# Designing a minibinder against a Bacillales group-specific protein

The target is a group-specific protein from Bacillales, and the sequence used here may be a single domain of it. The site where the starting binder sits combines helical tyrosines with a short polar strand and nearby acidic side chains.

Target sequence: MPLFYYSKKQKIRGWKRQKRKIERWKQAAIDLDIDYIREYQRTNTKLSIPPFYRLIRRNPPSWYNTLLLEAMLEVYMEWHQKMKKENEDFYLKIWLYHPHFIESQIVVAYKDYLHAYDDTFIKRTNSKPFPYHIFQSLQNQLKQFEWELCMNTLYYDESEFTEWIMDGQISEKEVQAIKQKAYDVSSIHLENDTQYLIDKGDVWVGTLSYQD

Starting binder, a helical miniprotein of 76 residues: MTEEERIEETFRAIEKEFYRLYREYKRLGEAAEEELRRFALAAKAYVESLPPEYQKKYKILFLDMIDLSGLQHFLR

The two are predicted to dock like this:
């Protein structure tokens, strides 16, 4: 089974390198800086998907997503144990942008920031179960979480579209297509905030179900 | 223009310049890090200089900018 994104028939190539990148990220992220949290009351960590993210046309292979999610669960659990010791209510959730995992992150907040992220995502009305079966080796761990299916949304205003056009990042035609898509999904929100709500896909928001 | 409008305009300019420097940092690596770090610390100082009634809002926005960019080590 090929392990590089573009090769159908390649043997495991770059596997050790990709595994090392995930391990390095995990080791950097797993030890939550409690002094930082006491001072700033929030932080996050993201696992950037290295070469995969430039290849939007293909999802990462299942084994890579399993390694990423396994590392995220390890970080989450260590953060959970540390935050429990602070003896305060806290926000701690996984924002999982499945299936690409691009920008997926673990977010912690407490005290003044406890509710800062409550409205980050719009819950999808079309409920479906979390896809435990594609992560067979992690299924029992993932079932310890409550997963909420939400819409990955971004709000843009006219000044941001103008900047993107001037920077050559996007064409005016592409902006009109984005505006039309946003209008079709949620024009009421846009009218109140002079922003465009854009549906960019699914995010699973995960929270540990058991507090023991 | 009101004081609140001036502060909002200034902070939006800070966000734009921060992300411009962040893109250069992503492209050039260590060669661009010190300029971005100095800008981030100057932005923090600006927010801390605001009248108290504005500081909470803009401290939150500043910290979101740092955290979403993965630059928490600039503040330690």
């Amino acid at each position: 089974m090929p392990l590089f994104y573009y090769s159908k028939k390649q043997k495991i190539r770059g596997w050790k390198r990709q595994k090392r990148k995930i391990e390095r990220w995990k080791q950097a992220a797993i030890d939550l800086d409690i002094d930082y949290i006491r001072e700033y009351q929030r932080t996050n960590t993201k696992l950037s998907i290295p070469p995969f993210y430039r290849l939007i046309r293909r999802n990462p292979p299942s084994w890579y997503n399993t390694l990423l999610l396994e590392a995220m669960l390890e970080v989450y659990m260590e953060w959970h144990q540390k935050m429990k010791k602070e003896n305060e209510d806290f926000y701690l959730k996984i924002w999982l942008y499945h299936p690409h995992f691009i920008e997926s992150q673990i977010v912690v907040a407490y005290k003044d920031y406890l509710h800062a992220y409550d409205d980050t995502f719009i819950k999808r009305t079309n409920s479906k179960p979390f896809p435990y079966h594609i992560f067979q080796s992690l299924q029992n761990q993932l079932k310890q979480f409550e997963w909420e299916l939400c819409m990955n949304t971004l709000y843009y205003d006219e000044s941001e579209f103008t900047e993107w056009i001037m920077d050559g990042q996007i064409s005016e035609k592409e902006v009109q297509a984005i505006k039309q898509k946003a209008y079709d999904v949620s024009s009421i929100h846009l009218e109140n905030d002079t922003q465009y709500l854009i549906d960019k896909g699914d995010v699973w928001v995960g929270t540990l179900s058991y507090q023991d | 223009m009101t004081e609140e409008e001036r502060i909002e305009e200034t902070f939006r300019a800070i966000e734009k310049e921060f992300y411009r420097l962040y893109r250069e940092y992503k492209r050039l690596g260590e060669a661009a890090e010190e300029e971005l770090r100095r800008f981030a610390l100057a932005a923090k100082a600006y927010v801390e200089s605001l009248p108290p009634e504005y500081q909470k809002k803009y401290k939150i926005l500043f910290l979101d900018m740092i955290d979403l960019s993965g630059l928490q080590h600039f503040l330690r």

At the outset, the binder's third helix lays I60 against target Y113 and L63 against target Y40, while its D64 and D67 pair with target R42. The fourth helix and tail settle around target Y36. All structures and outcomes here are computed, so they are plausible estimates and not measurements.

## The tail and the third helix

The binder's R76 forms salt bridges with target D33 and E39 and rests against D35 and Y36. What follows from R to Y at position 76?

The variant ranks worse, so arginine stays. No reliable bound arrangement emerges, probably because a neutral ring cannot replace a positive charge among these acidic residues.

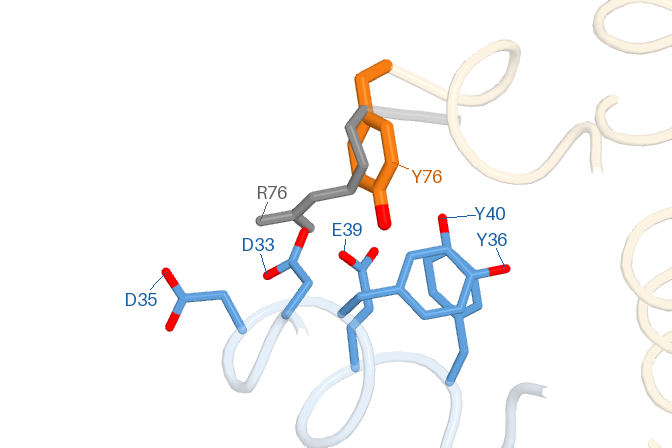
R to Y at position 76 near target D33, Y36 and E39, with the old side chain gray, the new one orange and target residues blue. Dashes in these pictures mark polar contacts in a single prediction; the text follows the consensus of the predictions, so the two can differ.

On the third helix, binder L63 leans on target Y40. How does L to M at position 63 fare?

Predicted affinity is lower, and the mutation is dropped. The binder's placement becomes uncertain. Methionine is also hydrophobic, but its flexible chain may fit the ring less well than leucine does.

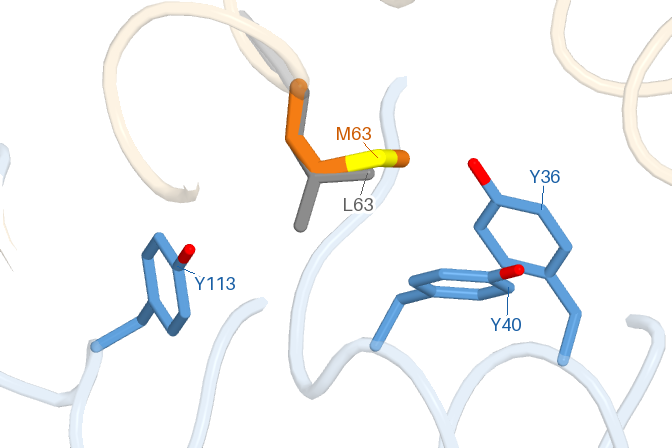
L to M at position 63, with target Y36, Y40 and Y113.

Neither E9 on the binder's first helix nor K56 on its third has a lasting contact with the target. What happens with E to R at position 9 and K to M at position 56?

The predicted gain is large, and this becomes the best design so far. M56 lies against target Y113, while R9 still has no steady partner. Binder I60 gains contact with target Y117, and binder D67 hydrogen bonds to the backbone of target N44, though binder Q72 loses its hydrogen bond to target T43. Methionine against an aromatic ring is a plausible cause, but this step cannot separate the two mutations.

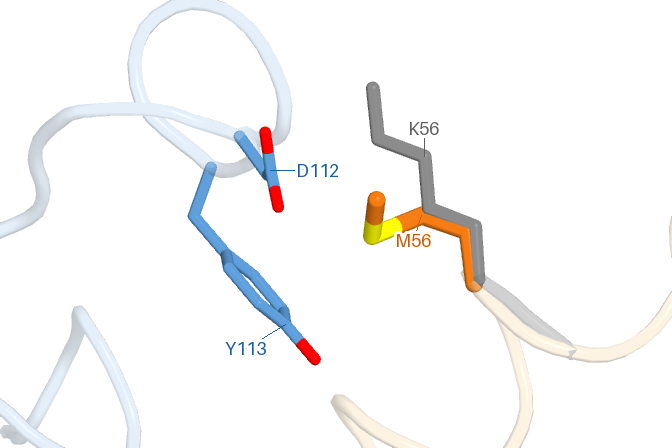
K to M at position 56, with target D112 and Y113.

Binder K59 only grazes target Y113. Does K to S at position 59 matter?

The predicted effect is negative, so lysine remains. Serine grazes the same ring, and the contacts do not explain the loss. Its weaker tendency to form helices may contribute.

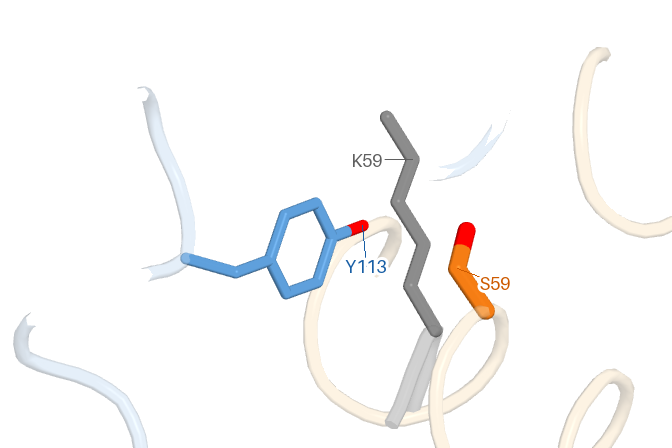
K to S at position 59, beside target Y113.

## Around the target's tyrosines

On the fourth helix, binder Q72 rests against target Y36. What does Q to H at position 72 do?

It gives a far poorer predicted binder, with no dependable placement, and is set aside. A rigid ring may not fit where flexible glutamine does.

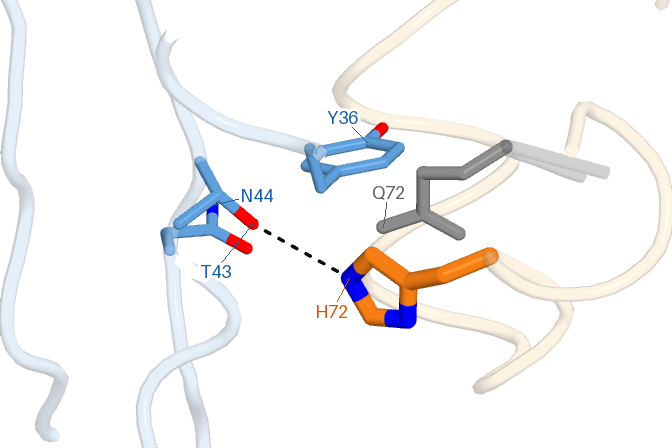
Q to H at position 72, with target Y36, T43 and N44.

Binder R9 has no steady partner, and K59 still brushes target Y113. How does the design respond to R to A at position 9 with K to M at position 59?

It ranks far worse, and neither mutation is kept. The complex is too uncertain to read contacts from. Both mutations remove positive charge, which could matter near an acidic surface, but either might be responsible.

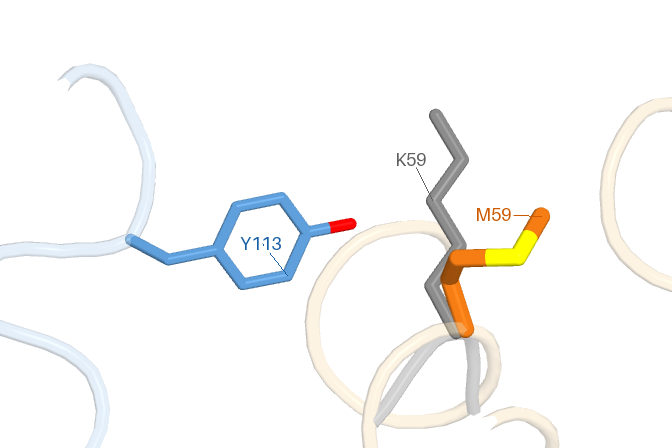
K to M at position 59, beside target Y113.

Binder I66 makes only glancing contact with target Y36. What comes of I to L at position 66?

The predicted loss is large, so isoleucine stays. The variant has no clear docking position, and the faint original contact does not explain why.

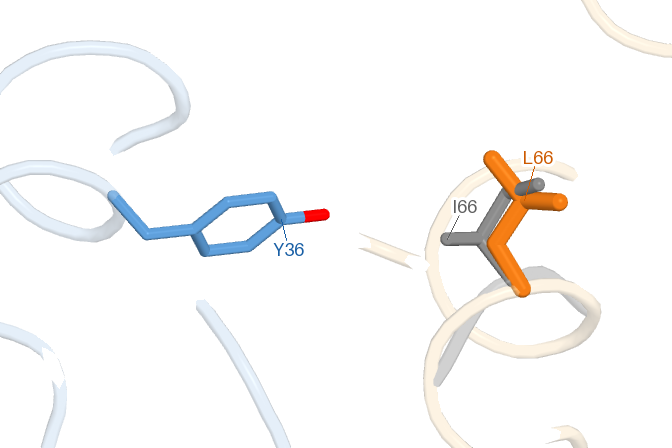
I to L at position 66, beside target Y36.

In the best design so far, R76 pairs with target D33. What about R to S at position 76?

Predicted affinity is much lower, the binding mode is unresolved, and arginine is retained. Since both a large and a small neutral residue lose here, the charge is probably what counts.

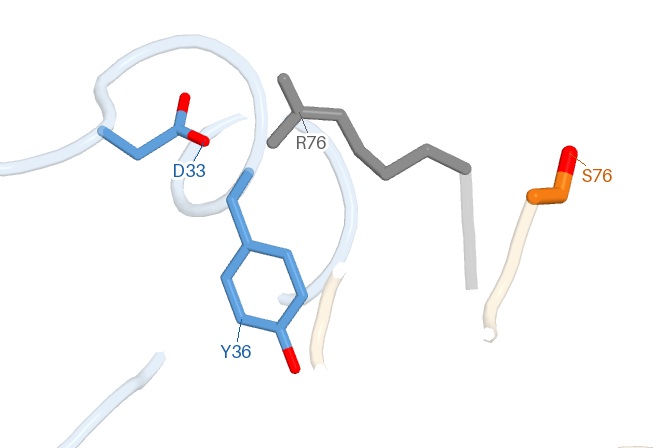
R to S at position 76, with target D33 and Y36.

Binder I60 sits against target Y113 and Y117. Where does I to L at position 60 leave the design?

The ranking is essentially unchanged, and isoleucine is kept. Leucine touches the same tyrosines and also target A116, which suggests that this patch accepts either hydrophobic shape.

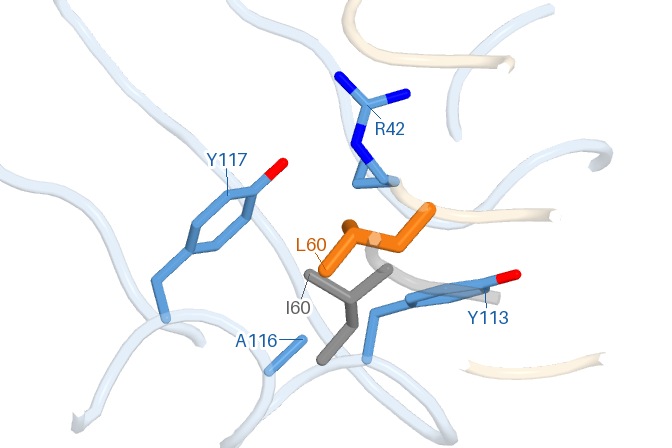
I to L at position 60, with target Y113, A116 and Y117.

Binder D64 forms a salt bridge with target R42 and a hydrogen bond with target N44, while binder I66 skims target Y36. What results from D to Q at position 64 with I to W at position 66?

The predicted effect is strongly negative, and both are discarded. No trustworthy complex emerges. The lost charge, the bulky tryptophan or both could be to blame, as position 66 has already proved sensitive alone.

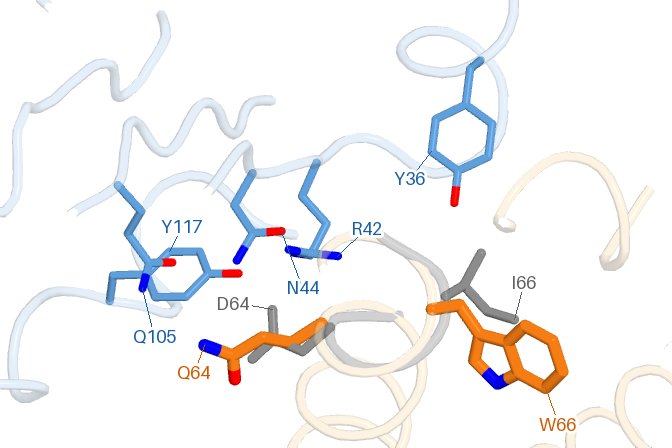
D to Q at position 64 and I to W at position 66, with target Y36, R42 and N44.

Binder L63 now contacts target Y40 and R42. How does L to I at position 63 compare?

It ranks far worse and cannot be placed reliably, so leucine stays. With methionine also losing, the likely requirement is leucine's particular shape as well as its hydrophobicity.

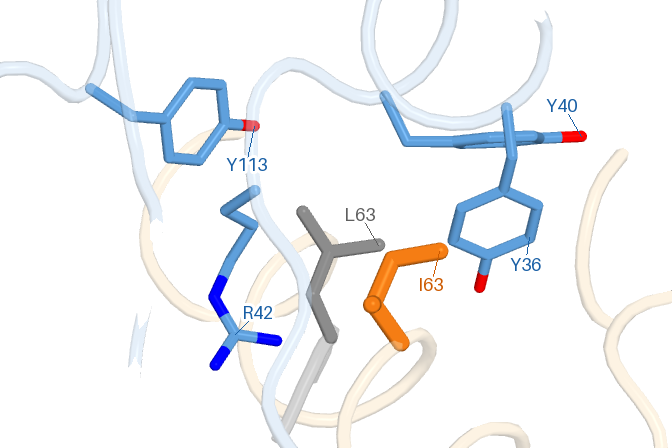
L to I at position 63, with target Y36, Y40 and R42.

## The first helix and other parts of the binding face

Binder E15, on the first helix, has no consistent contact with the target. What is the effect of E to K at position 15?

Predicted affinity is higher, and the mutation is carried forward. K15 forms a salt bridge with target E160. Binder R12 also pairs with target D193, and binder Y19 meets target E163. Reversing the charge probably turns repulsion into attraction and draws this helix toward the acidic patch.

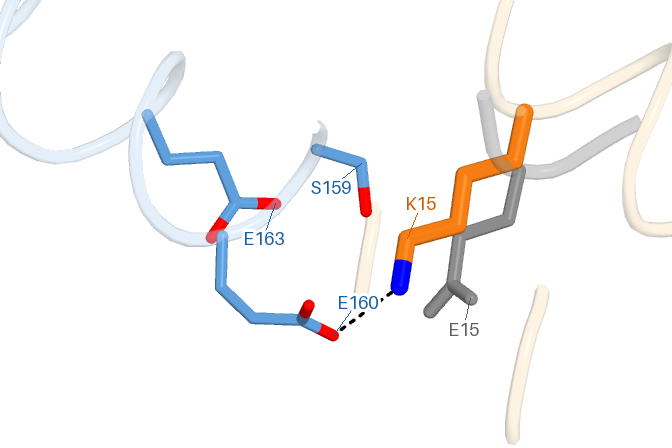
E to K at position 15, with target S159, E160 and E163.

From the second helix, binder K44 lies against target Y40. What changes with K to W at position 44?

The variant ranks about the same, and lysine stays. Tryptophan touches the same tyrosine, so its larger surface apparently adds little.

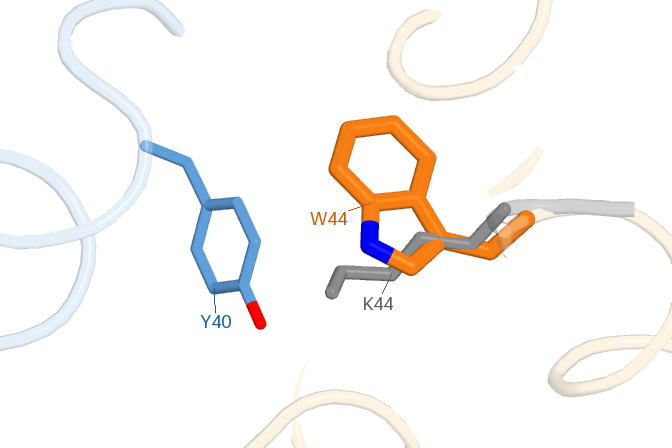
K to W at position 44, beside target Y40.

Binder R12 touches target I188 and pairs with D193, while binder R76 pairs with target D33. What follows from R to Y at both positions 12 and 76?

The result is a much poorer predicted binder with no settled placement, and both arginines remain. Tyrosine can form neither salt bridge, which is a likely reason. Because it already loses at position 76 alone, the cost at position 12 is unknown.

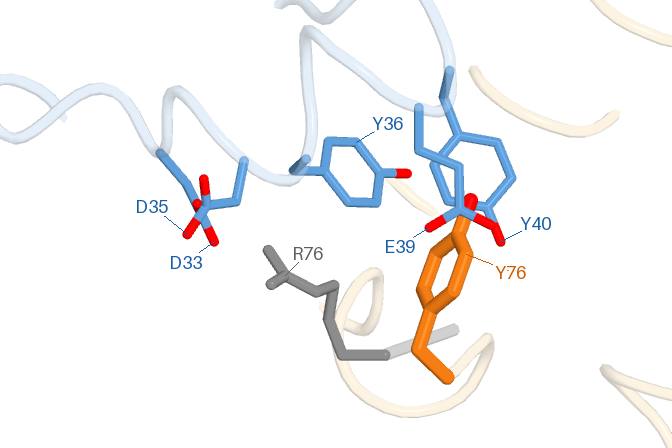
R to Y at position 76, with target D33, Y36 and E39.

Binder S69, on the third helix, makes no regular contact with the target. How does S to N at position 69 turn out?

This step ranks better and gives the best design so far. N69 only brushes target E163, but binder K15 now touches and hydrogen bonds to target S159, and binder Y22 meets target M166. The benefit may be indirect, arising from better seating of the first helix.

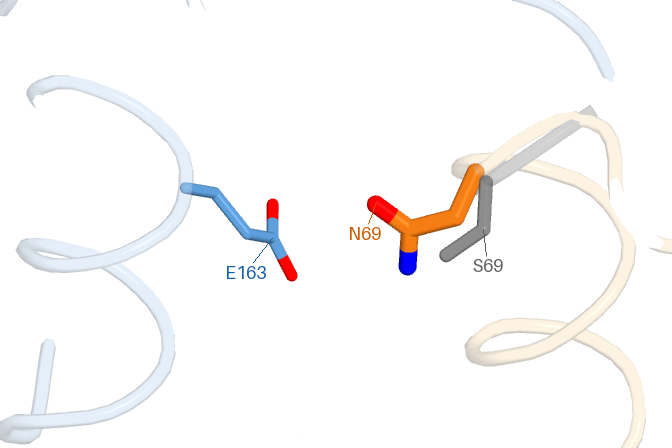
S to N at position 69, beside target E163.

Binder K15 pairs with target D157 and E160 and hydrogen bonds to S159. Binder L75 nestles against target Y36 and Y40, with a backbone hydrogen bond to the latter. What happens with K to N at position 15 and L to K at position 75?

There is a large predicted loss, with no convincing bound arrangement, and neither mutation is kept. One removes a charge from an acidic patch and the other puts a charge against aromatic rings, so either could account for it.

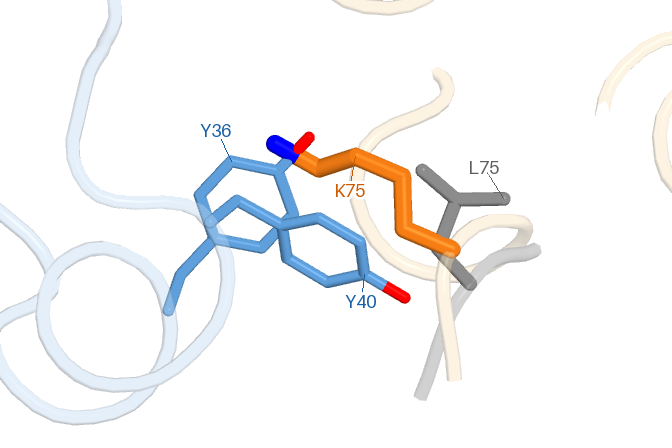
L to K at position 75, with target Y36 and Y40.

## The whole interface

The best design overall carries E to R at position 9, E to K at position 15, K to M at position 56 and S to N at position 69. It ranks far better than the start, and its interface is predicted with confidence.

Final sequence: MTEEERIERTFRAIKKEFYRLYREYKRLGEAAEEELRRFALAAKAYVESLPPEYQMKYKILFLDMIDLNGLQHFLR

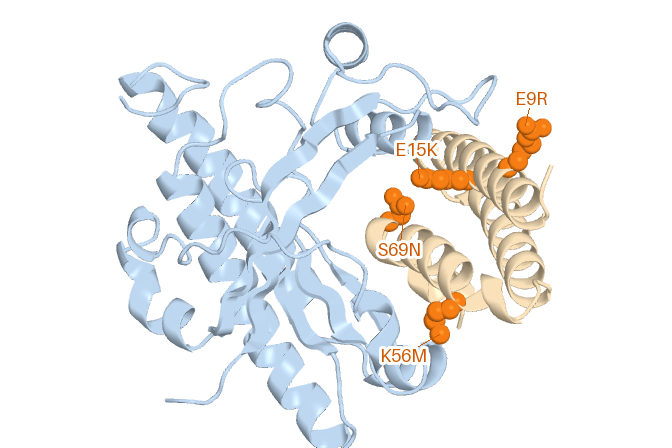
The final complex, with the target pale blue, the binder pale orange and side chains that differ from the start as orange spheres.

Against the target's tyrosines, the predictions favor hydrophobic binder residues: methionine at 56 and isoleucine or leucine at 60 for target Y113 and its neighbors, and leucines at 63 and 75 for target Y40. They favor glutamine over histidine at 72, beside target Y36. Binder D64 and D67 hold target R42 and its strand, although neither is tested alone.

Around this core, the predictions favor positive charges facing acidic residues. Binder K15 meets target D157 and E160, binder R76 meets target D33, and in the final complex binder R9 meets target E191. The first helix also brings Y19 to target E163 and Y22, R23 and K26 to target M166, and asparagine is preferred to serine at binder position 69.

The predictions argue against neutralizing binder R76, reshaping L63, or assuming that lightly touching residues such as K59 and I66 are free to change.